Side-chain swaps in a nanobody against a histidine phosphatase family protein

At the heart of this site sat a leucine, presented by a target helix and surrounded by side chains from the binder's loops. The target was a histidine phosphatase family protein from Gammaproteobacteria, possibly a single domain of it, and the binder was a nanobody. All structures and binding changes described here came from computation, and none was checked by experiment.

Target sequence: MKPIHLTLICHARTEAQRVGRFALDDDPLRDPPSSLIELSTTTRCLTAPELRARQTAESLNATLDQGLRDCDLGSWKGQPLKQLDERELHAWLTDPQATPHGGESIAALCQRVAHWMDSALSEGDWIAVTHPFVIRAAMLHALGAPIESFHRIDVPPLARVRLSHYGQWRLQLG

Starting nanobody: DVQLVESGGGLVQPGGSLRLSCAASESIPPDALLAWYRQGPGEQRELVAVIAKYDSTLYADSVKGRFTISRDNAKNMVYLLMSNLRPEDTAVYYCNRYKGSPWGQGTQVTVSS

Structure prediction before any mutation:
């Protein structure tokens, strides 16, 4: 049995991030993407469907994978962080089952990403371009971390997270 | 209503660190969201960080990994630890309840060599 090696890459910087609003599916990258460094010709590449992920992955000839799609933030899409309803924001920050925006709860996102990690990949080397929330969920699953840790993981643009699976997931630094 | 007063600003070189403090006049309701905002020259006030009950937090992307919001309930204090400061962090920083009013005087942070 050979291991799975999965490198998750956060999409590059967007204007939404600069101005402090939630993303829209068709938000483009702020700057033209530069080439990502490929690891080898045997590495298989995936991308989330949203434009910002596809543009980040442009040089990788990546295949679309719907399991990598961003958290569905419902009515919060495009909204400035500073303009959310206070009770809605409180619920979202303190209850992982809450769906104040009508989309995916943090718990639902974590379940979707865990399922994807455990079922979508064959042995070998993978690169997947995706979103901060998906990467947070993936790290929680790999480490068996409590869901409350979701809000304590910061994922900057182009961050790389290396994971491996041989019987169980492991997080690899560096 | 609880009054919140900011302090701890100053002049700092790029790469430096600074801790801002926010003193509450009385106990803050346990379910209140507390926040730091900032307003740079000619810019709109922007949200920097929010802290909820049980220390759950939200950060603006521009400060993630560099700034940490915290609170000390025994002292009725909220803090913003800023590290690896950049010239674009130059602003007046305000502490308030999330979407609260009125605004205090703020505390000036200037990052320049």

Numbering runs sequentially along each chain, without an antibody scheme. That leucine was the target's Leu89, flanked by Glu86, His90 and Leu93 and preceded by a loop from Leu81 to Asp85. Every swap was made in the binder, and each mutant was compared with the baseline, the best design up to that point.

Mutant 1. We began with Leu58Ser/Tyr98Lys. Leu58, in CDR2, rested on the target's Leu81. Tyr98, in CDR3, hydrogen-bonded to the backbone of target Leu81 and Leu84 and lay against Lys82, Leu84, Glu86 and Leu89. The predicted effect was strongly negative. No reliable binding mode emerged, plausibly because both swaps traded hydrophobic surface for polar groups beside target leucines.

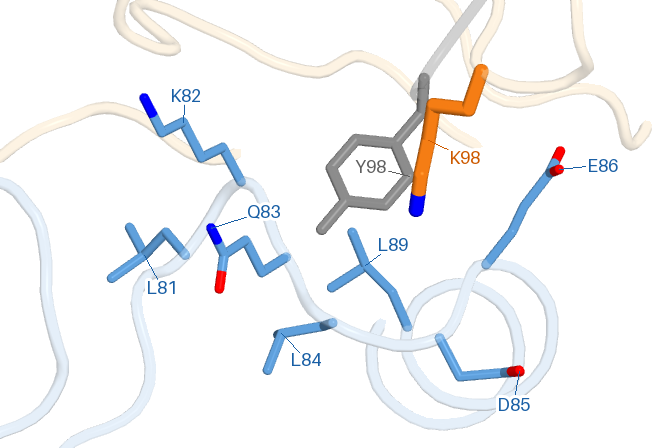
Tyr98Lys, laid onto the earlier pose near target Leu81, Leu84 and Leu89, with the old side chain gray, the new one orange and target residues blue. The close-ups each come from a single predicted structure, whose polar contacts are dashed; a bond that most other predictions lack is treated as absent in the text.

Mutant 2. Next came Leu33Phe/Tyr98Arg. Leu33, in CDR1, nestled against target Glu86, Leu89 and His90, and Tyr98 spanned the loop and helix. This pair was expected to reduce affinity sharply. The complex could not be placed with confidence. Phenylalanine may have crowded the helix, and arginine may have been a poor substitute for a flat ring.

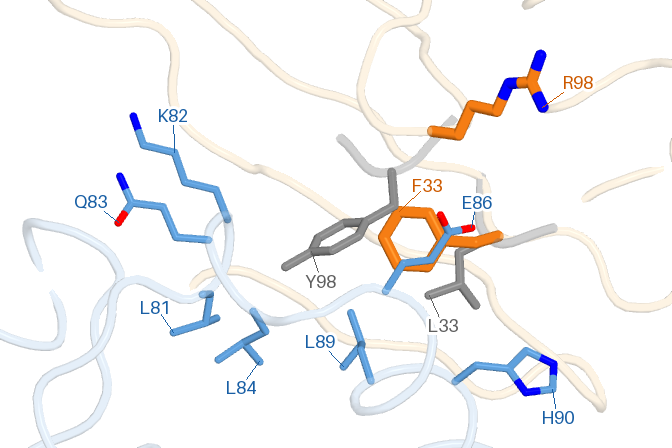
Leu33Phe/Tyr98Arg, overlaid on the earlier pose by target Leu84, Glu86, Leu89 and His90.

Mutant 3. Leu33Phe/Ser56Thr combined the same swap at the helix with one in CDR2, where Ser56 touched target Leu93 and hydrogen-bonded to its backbone. The modelled interaction got much weaker. Again the pose was uncertain, this time with Tyr98 intact. Both swaps added bulk, so either could have overfilled its space.

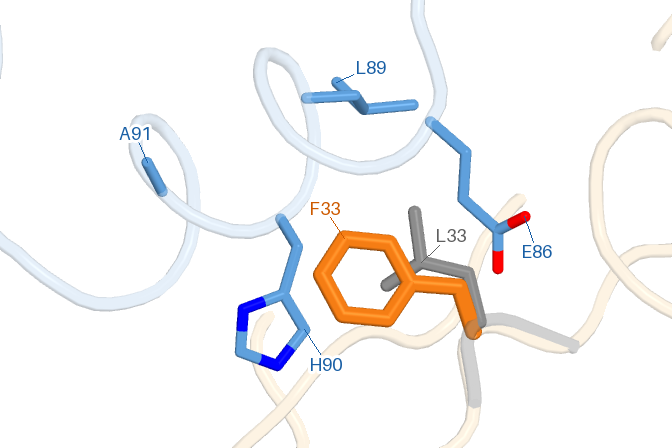
Leu33Phe, overlaid on the earlier pose by target Glu86, Leu89 and His90.

Mutant 4. In Ser56Ala/Thr57Ala, the serine bonded to target Leu93 was replaced along with its neighbour, which only grazed Leu93 and His151. The change was predicted to be advantageous, and it became the baseline. Ala56 lost the hydrogen bond but stayed against Leu93, while Ala57 remained peripheral. A small nonpolar group may suit that leucine, although neither swap was tested alone.

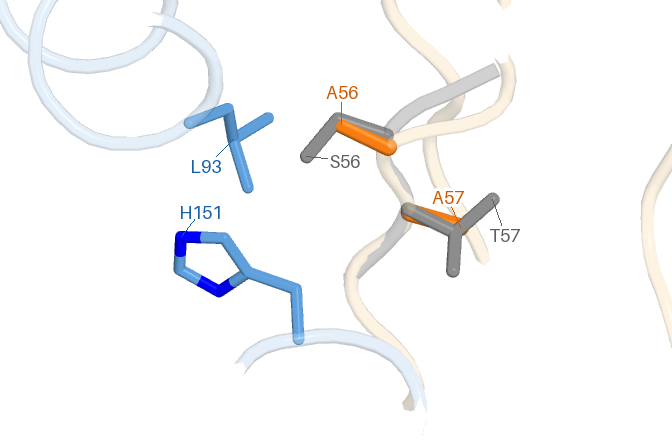
Ser56Ala/Thr57Ala beside target Leu93 and His151.

Mutant 5. Ala32Thr/Leu58Glu altered a CDR1 alanine with no lasting target contact and the leucine on target Leu81. It was expected to hurt. Thr32 stayed out of contact. Glu58 left Leu81 for Trp92 and Leu93, forming a salt bridge with Arg136 and a hydrogen bond to His151, and binder Val50 met Leu89. Burying a carboxylate among hydrophobic residues may have cost more than those bonds repaid.

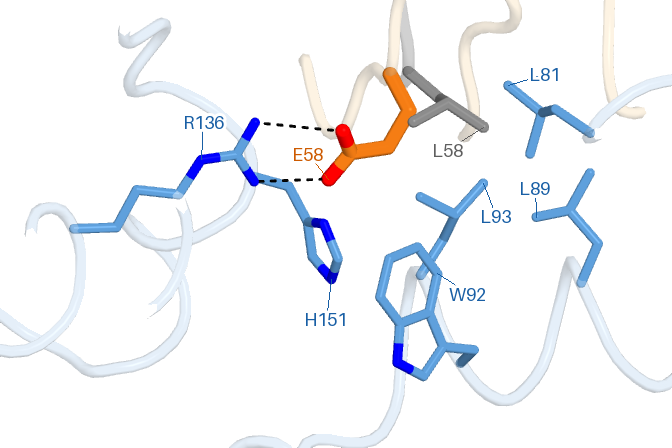
Leu58Glu among target Leu81, Trp92, Leu93, Arg136 and His151.

Mutant 6. Then came Asp31Asn/Leu58His. Asp31, in CDR1, made a backbone hydrogen bond to target His90, and Leu58 still lay on Leu81. The prediction was a large loss of affinity, with no dependable pose. Since asparagine could in principle keep a backbone bond, the polar ring beside Leu81 was the likelier cause.

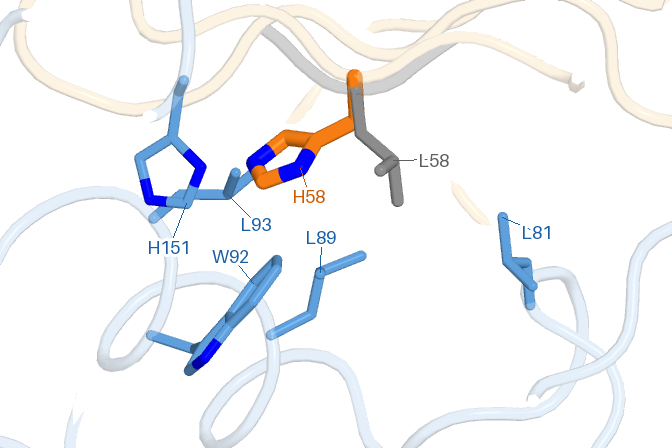
Leu58His, overlaid on the earlier pose near target Leu81, Trp92 and Leu93.

Mutant 7. Tyr59Gly/Lys99Arg changed a CDR2 tyrosine that brushed target Leu81 and Asp154, and a CDR3 lysine that touched Gln83 and bonded to the Leu84 backbone. The predicted effect was positive, and both swaps were carried forward. Gly59 made no stable contact, while Arg99 bonded to the backbone of both Gln83 and Leu84. Binder Arg97 gained a salt bridge with Glu86, and Val50 and Tyr98 gained contact with Leu89 and Leu84, respectively, though Ala52 left Leu93. Arginine's extra hydrogen-bond donors may have helped seat CDR3, but the glycine could also have contributed.

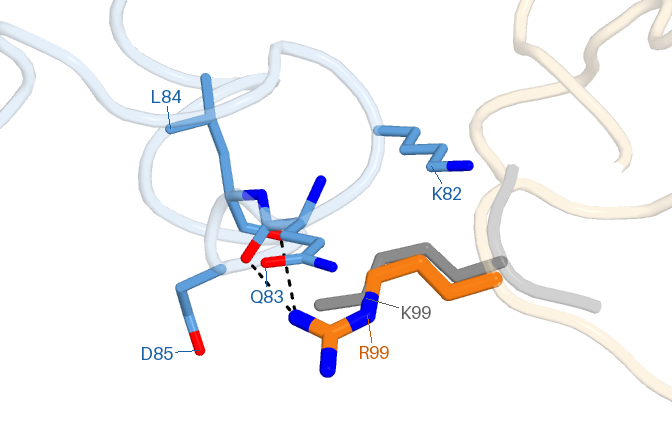
Lys99Arg along target Lys82, Gln83, Leu84 and Asp85.

Mutant 8. Tyr98Arg/Arg99Val replaced two residues that together hydrogen-bonded to the target backbone from Leu81 to Leu84. This was predicted to be highly damaging. No convincing complex formed, probably because the ring on Leu84 and Leu89 was gone and valine had no side-chain donors to offer the loop.

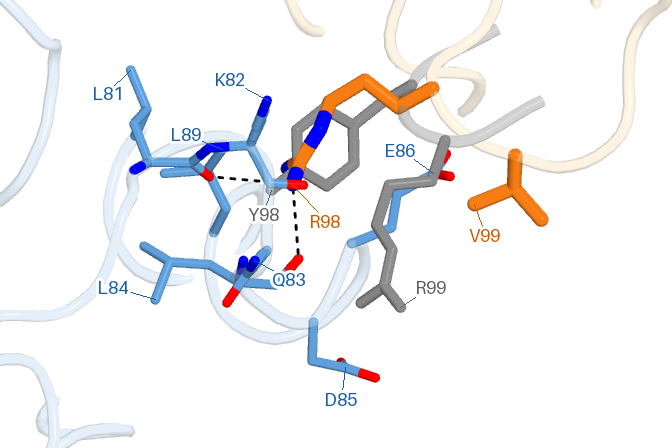
Tyr98Arg/Arg99Val near target Leu81, Gln83, Leu84 and Leu89.

Mutant 9. Asp31Thr/Lys53Arg worked at the rim, where Asp31 now only skimmed target His90 and Lys53, in CDR2, skimmed Thr94. The modelled interaction got weaker. Thr31 lightly touched Glu86 and His90, and Arg53 had no persistent partner. Such marginal contacts did not explain the loss.

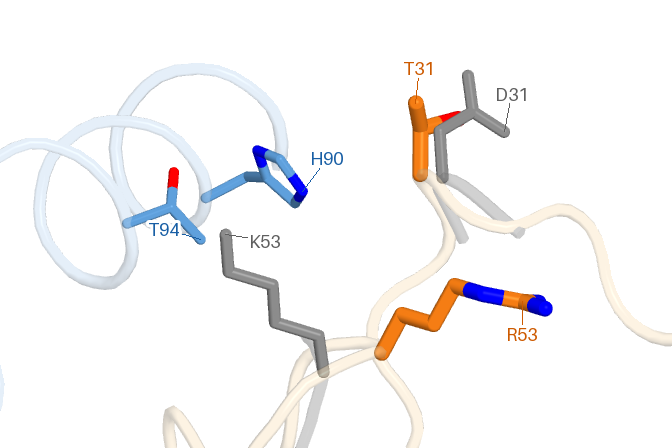
Asp31Thr/Lys53Arg near target His90 and Thr94.

Mutant 10. With Val50Met/Arg97His we came to the CDR2 valine on target Leu89 and the CDR3 arginine paired with Glu86. The pair was expected to hurt badly, and its pose was unresolved. Histidine, shorter and mostly neutral, would struggle to keep the salt bridge, and methionine may have been too long for the space.

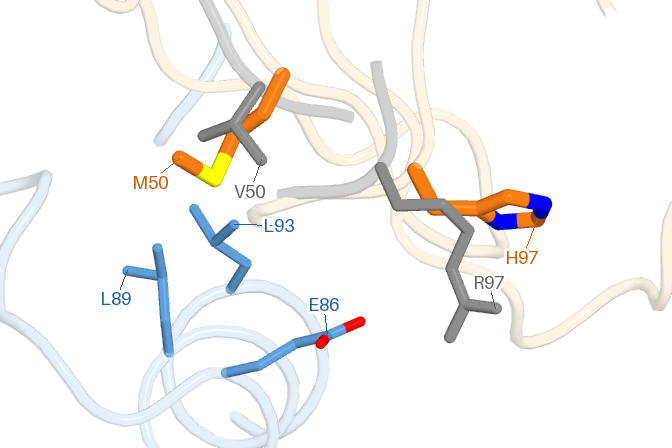
Val50Met/Arg97His beside target Glu86, Leu89 and Leu93.

Mutant 11. Leu33Gly/Tyr98Ser changed two residues that both lay on target Glu86 and Leu89, with Leu33 now also making a backbone hydrogen bond to Glu86. A steep fall in affinity was predicted. No trustworthy pose remained, presumably because such small residues left Leu89 largely uncovered.

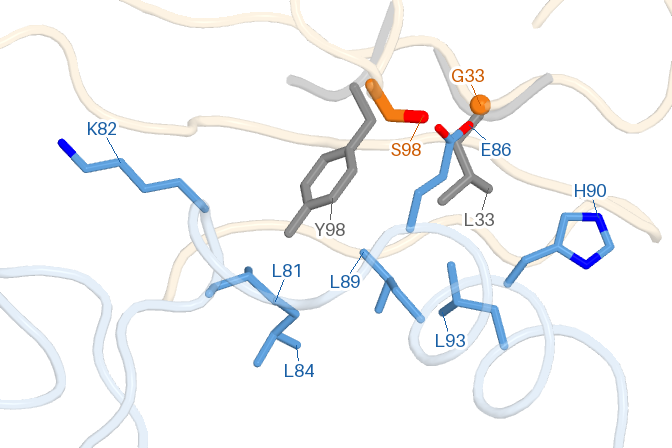
Leu33Gly/Tyr98Ser, overlaid on the earlier pose by target Leu84, Glu86, Leu89 and His90.

Mutant 12. Leu33Ala/Ala52Ser revisited the leucine on the target helix, along with a CDR2 alanine at the fringe of target His90, Leu93 and Thr94. The predicted effect was again strongly negative, with no well-defined complex. Alanine probably could not fill the leucine's space, though the serine may have shared the blame.

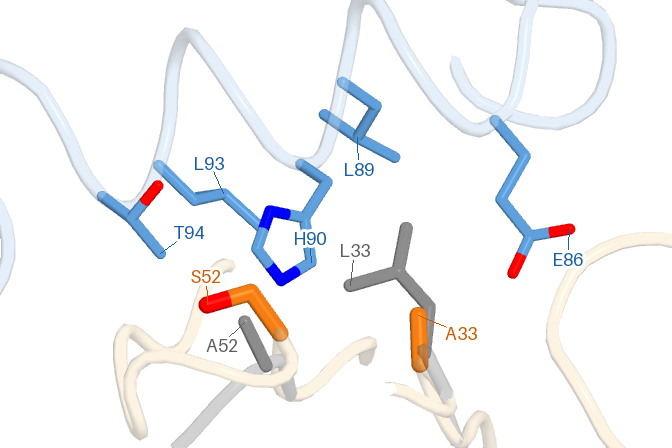
Leu33Ala/Ala52Ser, overlaid on the earlier pose by target Leu89, His90, Leu93 and Thr94.

Mutant 13. Tyr54Gly/Asp55Trp lay in CDR2, where Tyr54 had no regular target contact and Asp55 just reached target Arg152. It was expected to enhance affinity, and it became the baseline. Gly54 stayed clear of the target, but Trp55 settled against Thr94, Glu148 and Arg152. The broad indole probably added useful buried surface between helical segments, perhaps aided by the flexible glycine next door.

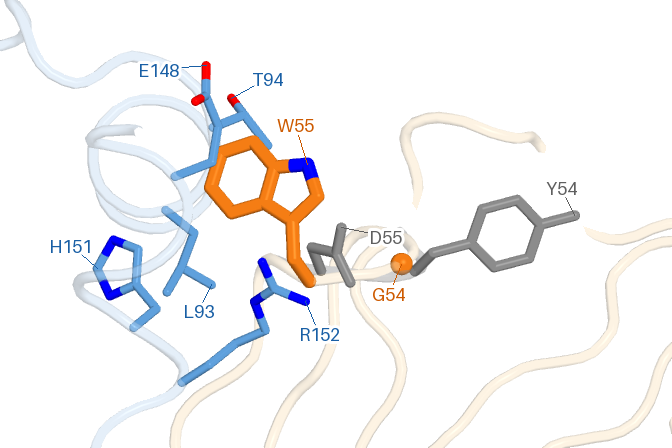
Tyr54Gly/Asp55Trp near target Thr94, Glu148 and Arg152.

Mutant 14. In Ala52Met/Leu58Pro, the outgoing alanine grazed target His90 and Thr94, and the leucine sat on Leu81. The modelled interaction got far weaker. Met52 pressed on Leu93 and Thr94, Pro58 scarcely reached Leu81, and the pose shifted. Binder Asp31 gained contacts with His90 and Trp55 with Leu93, but Leu33 lost Glu86 and framework Arg45 lost its backbone bond to Lys82. The larger methionine or the rigid proline may have pushed the binder off its seat.

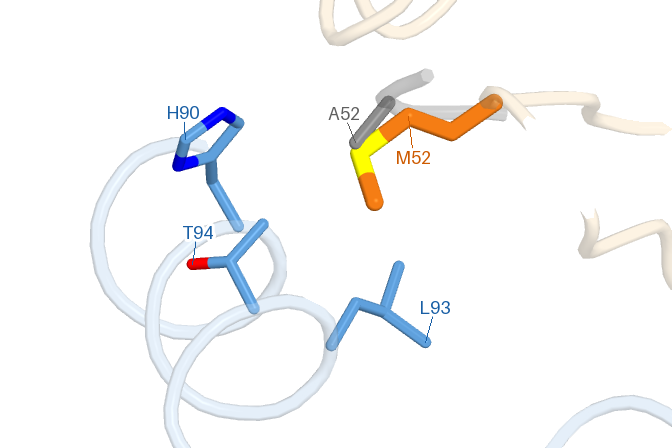
Ala52Met beside target His90, Leu93 and Thr94.

Mutant 15. Leu33Ile/Ala56Asn exchanged the leucine on target Glu86, Leu89 and His90 and the alanine on Leu93. This was expected to reduce affinity. Ile33 kept the same neighbours but lost the backbone bond to Glu86, and Asn56 only brushed Leu93 and Thr94. Binder Ala52 picked up Leu93 while Val50 lost Leu89. The altered branching, the larger polar group, or both may have loosened the fit.

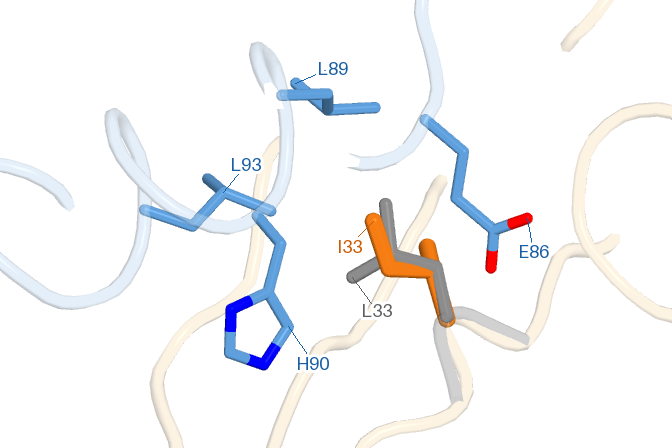
Leu33Ile against target Glu86, Leu89 and His90.

Mutant 16. Ala52Leu/Leu58Ser again changed the alanine near target His90 and Thr94 and the leucine on Leu81. It was predicted to be severely damaging, and no credible pose was found. Leucine may have been too bulky by the helix, and serine too small and polar to cover Leu81.

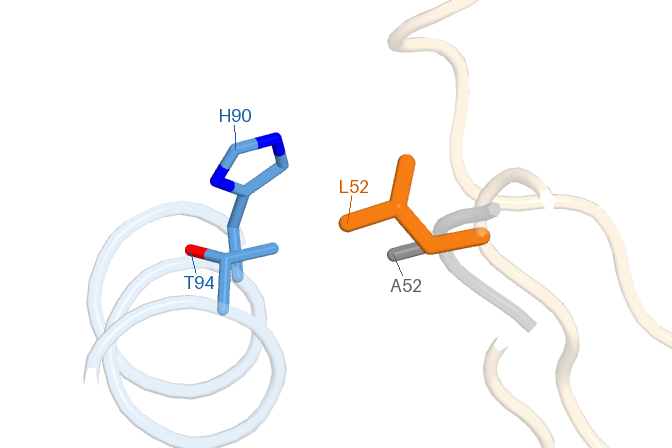
Ala52Leu near target His90 and Thr94.

Mutant 17. Asp31Lys/Arg97Gly replaced the aspartate whose backbone bonded to target His90 and the arginine bridging to Glu86. Predicted affinity dropped greatly, and the binder's placement was uncertain. Glycine could not make the salt bridge, a plausible cause, although the charge reversal at position 31 may also have mattered.

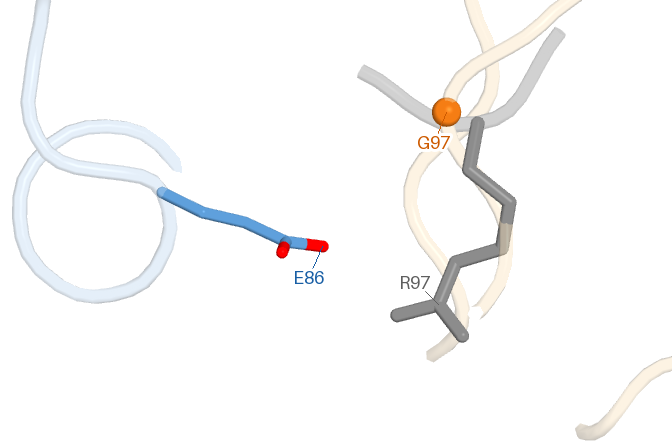
Arg97Gly, overlaid on the earlier pose beside target Glu86.

Mutant 18. Trp55Tyr/Leu58Ile changed the tryptophan on target Thr94, Glu148 and Arg152 and the leucine on Leu81. Conservative as it looked, the predicted effect was strongly negative. Tyr55 lay on Leu93 and Glu148, and Ile58 hardly met Leu81. Binder Asp31 gained contact with His90 and Asp61 a backbone bond with Gln17, but Leu33 and Arg45 lost their backbone bonds and Ala56 left Leu93. Shape apparently mattered here as well as chemical class.

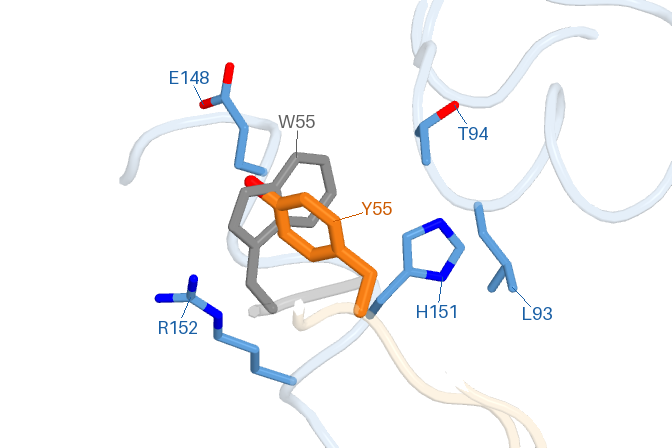
Trp55Tyr among target Leu93, Thr94, Glu148 and Arg152.

The best design overall was mutant 13, carrying Tyr54Gly/Asp55Trp/Ser56Ala/Thr57Ala/Tyr59Gly/Lys99Arg. It was predicted to bind far better than the start, with a confidently modelled interface.

Final nanobody: DVQLVESGGGLVQPGGSLRLSCAASESIPPDALLAWYRQGPGEQRELVAVIAKGWAALGADSVKGRFTISRDNAKNMVYLLMSNLRPEDTAVYYCNRYRGSPWGQGTQVTVSS

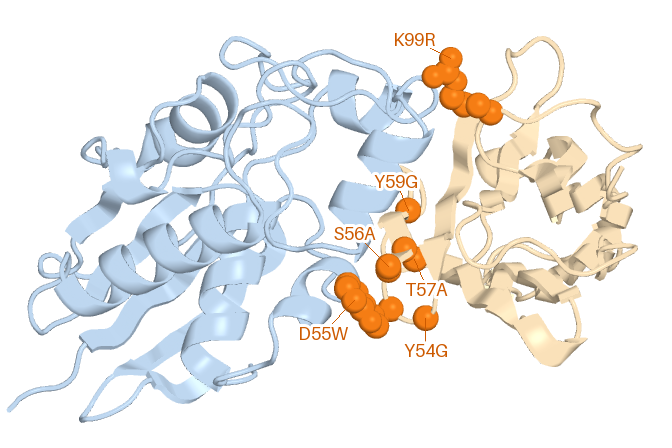
The whole final complex, with the target pale blue, the binder pale orange and the side chains that differ from the start as orange spheres.

So what did this target want? Because swaps came in pairs, the lessons for single positions were inferences. The predictions favored a closely fitted hydrophobic core: binder Leu33, Val50 and Tyr98 around target Leu89, Leu58 on Leu81, and a small alanine at 56 on Leu93. They favored Tyr98 and Arg99 hydrogen-bonding to the target loop's backbone, a long positive side chain at 97 facing Glu86, and a broad tryptophan at 55 against Thr94, Glu148 and Arg152. The unchanged framework added support, with Arg45 and Leu47 at the target loop, Asp61 at Gln17, and Lys64 and Gly65 at Asp154.

The predictions argued against bulk at 52, against removing the charge at 97 or the ring at 98, and against replacing the leucines at 33 and 58, even with isoleucine. The favored mutants left that core in place and changed the residues around it.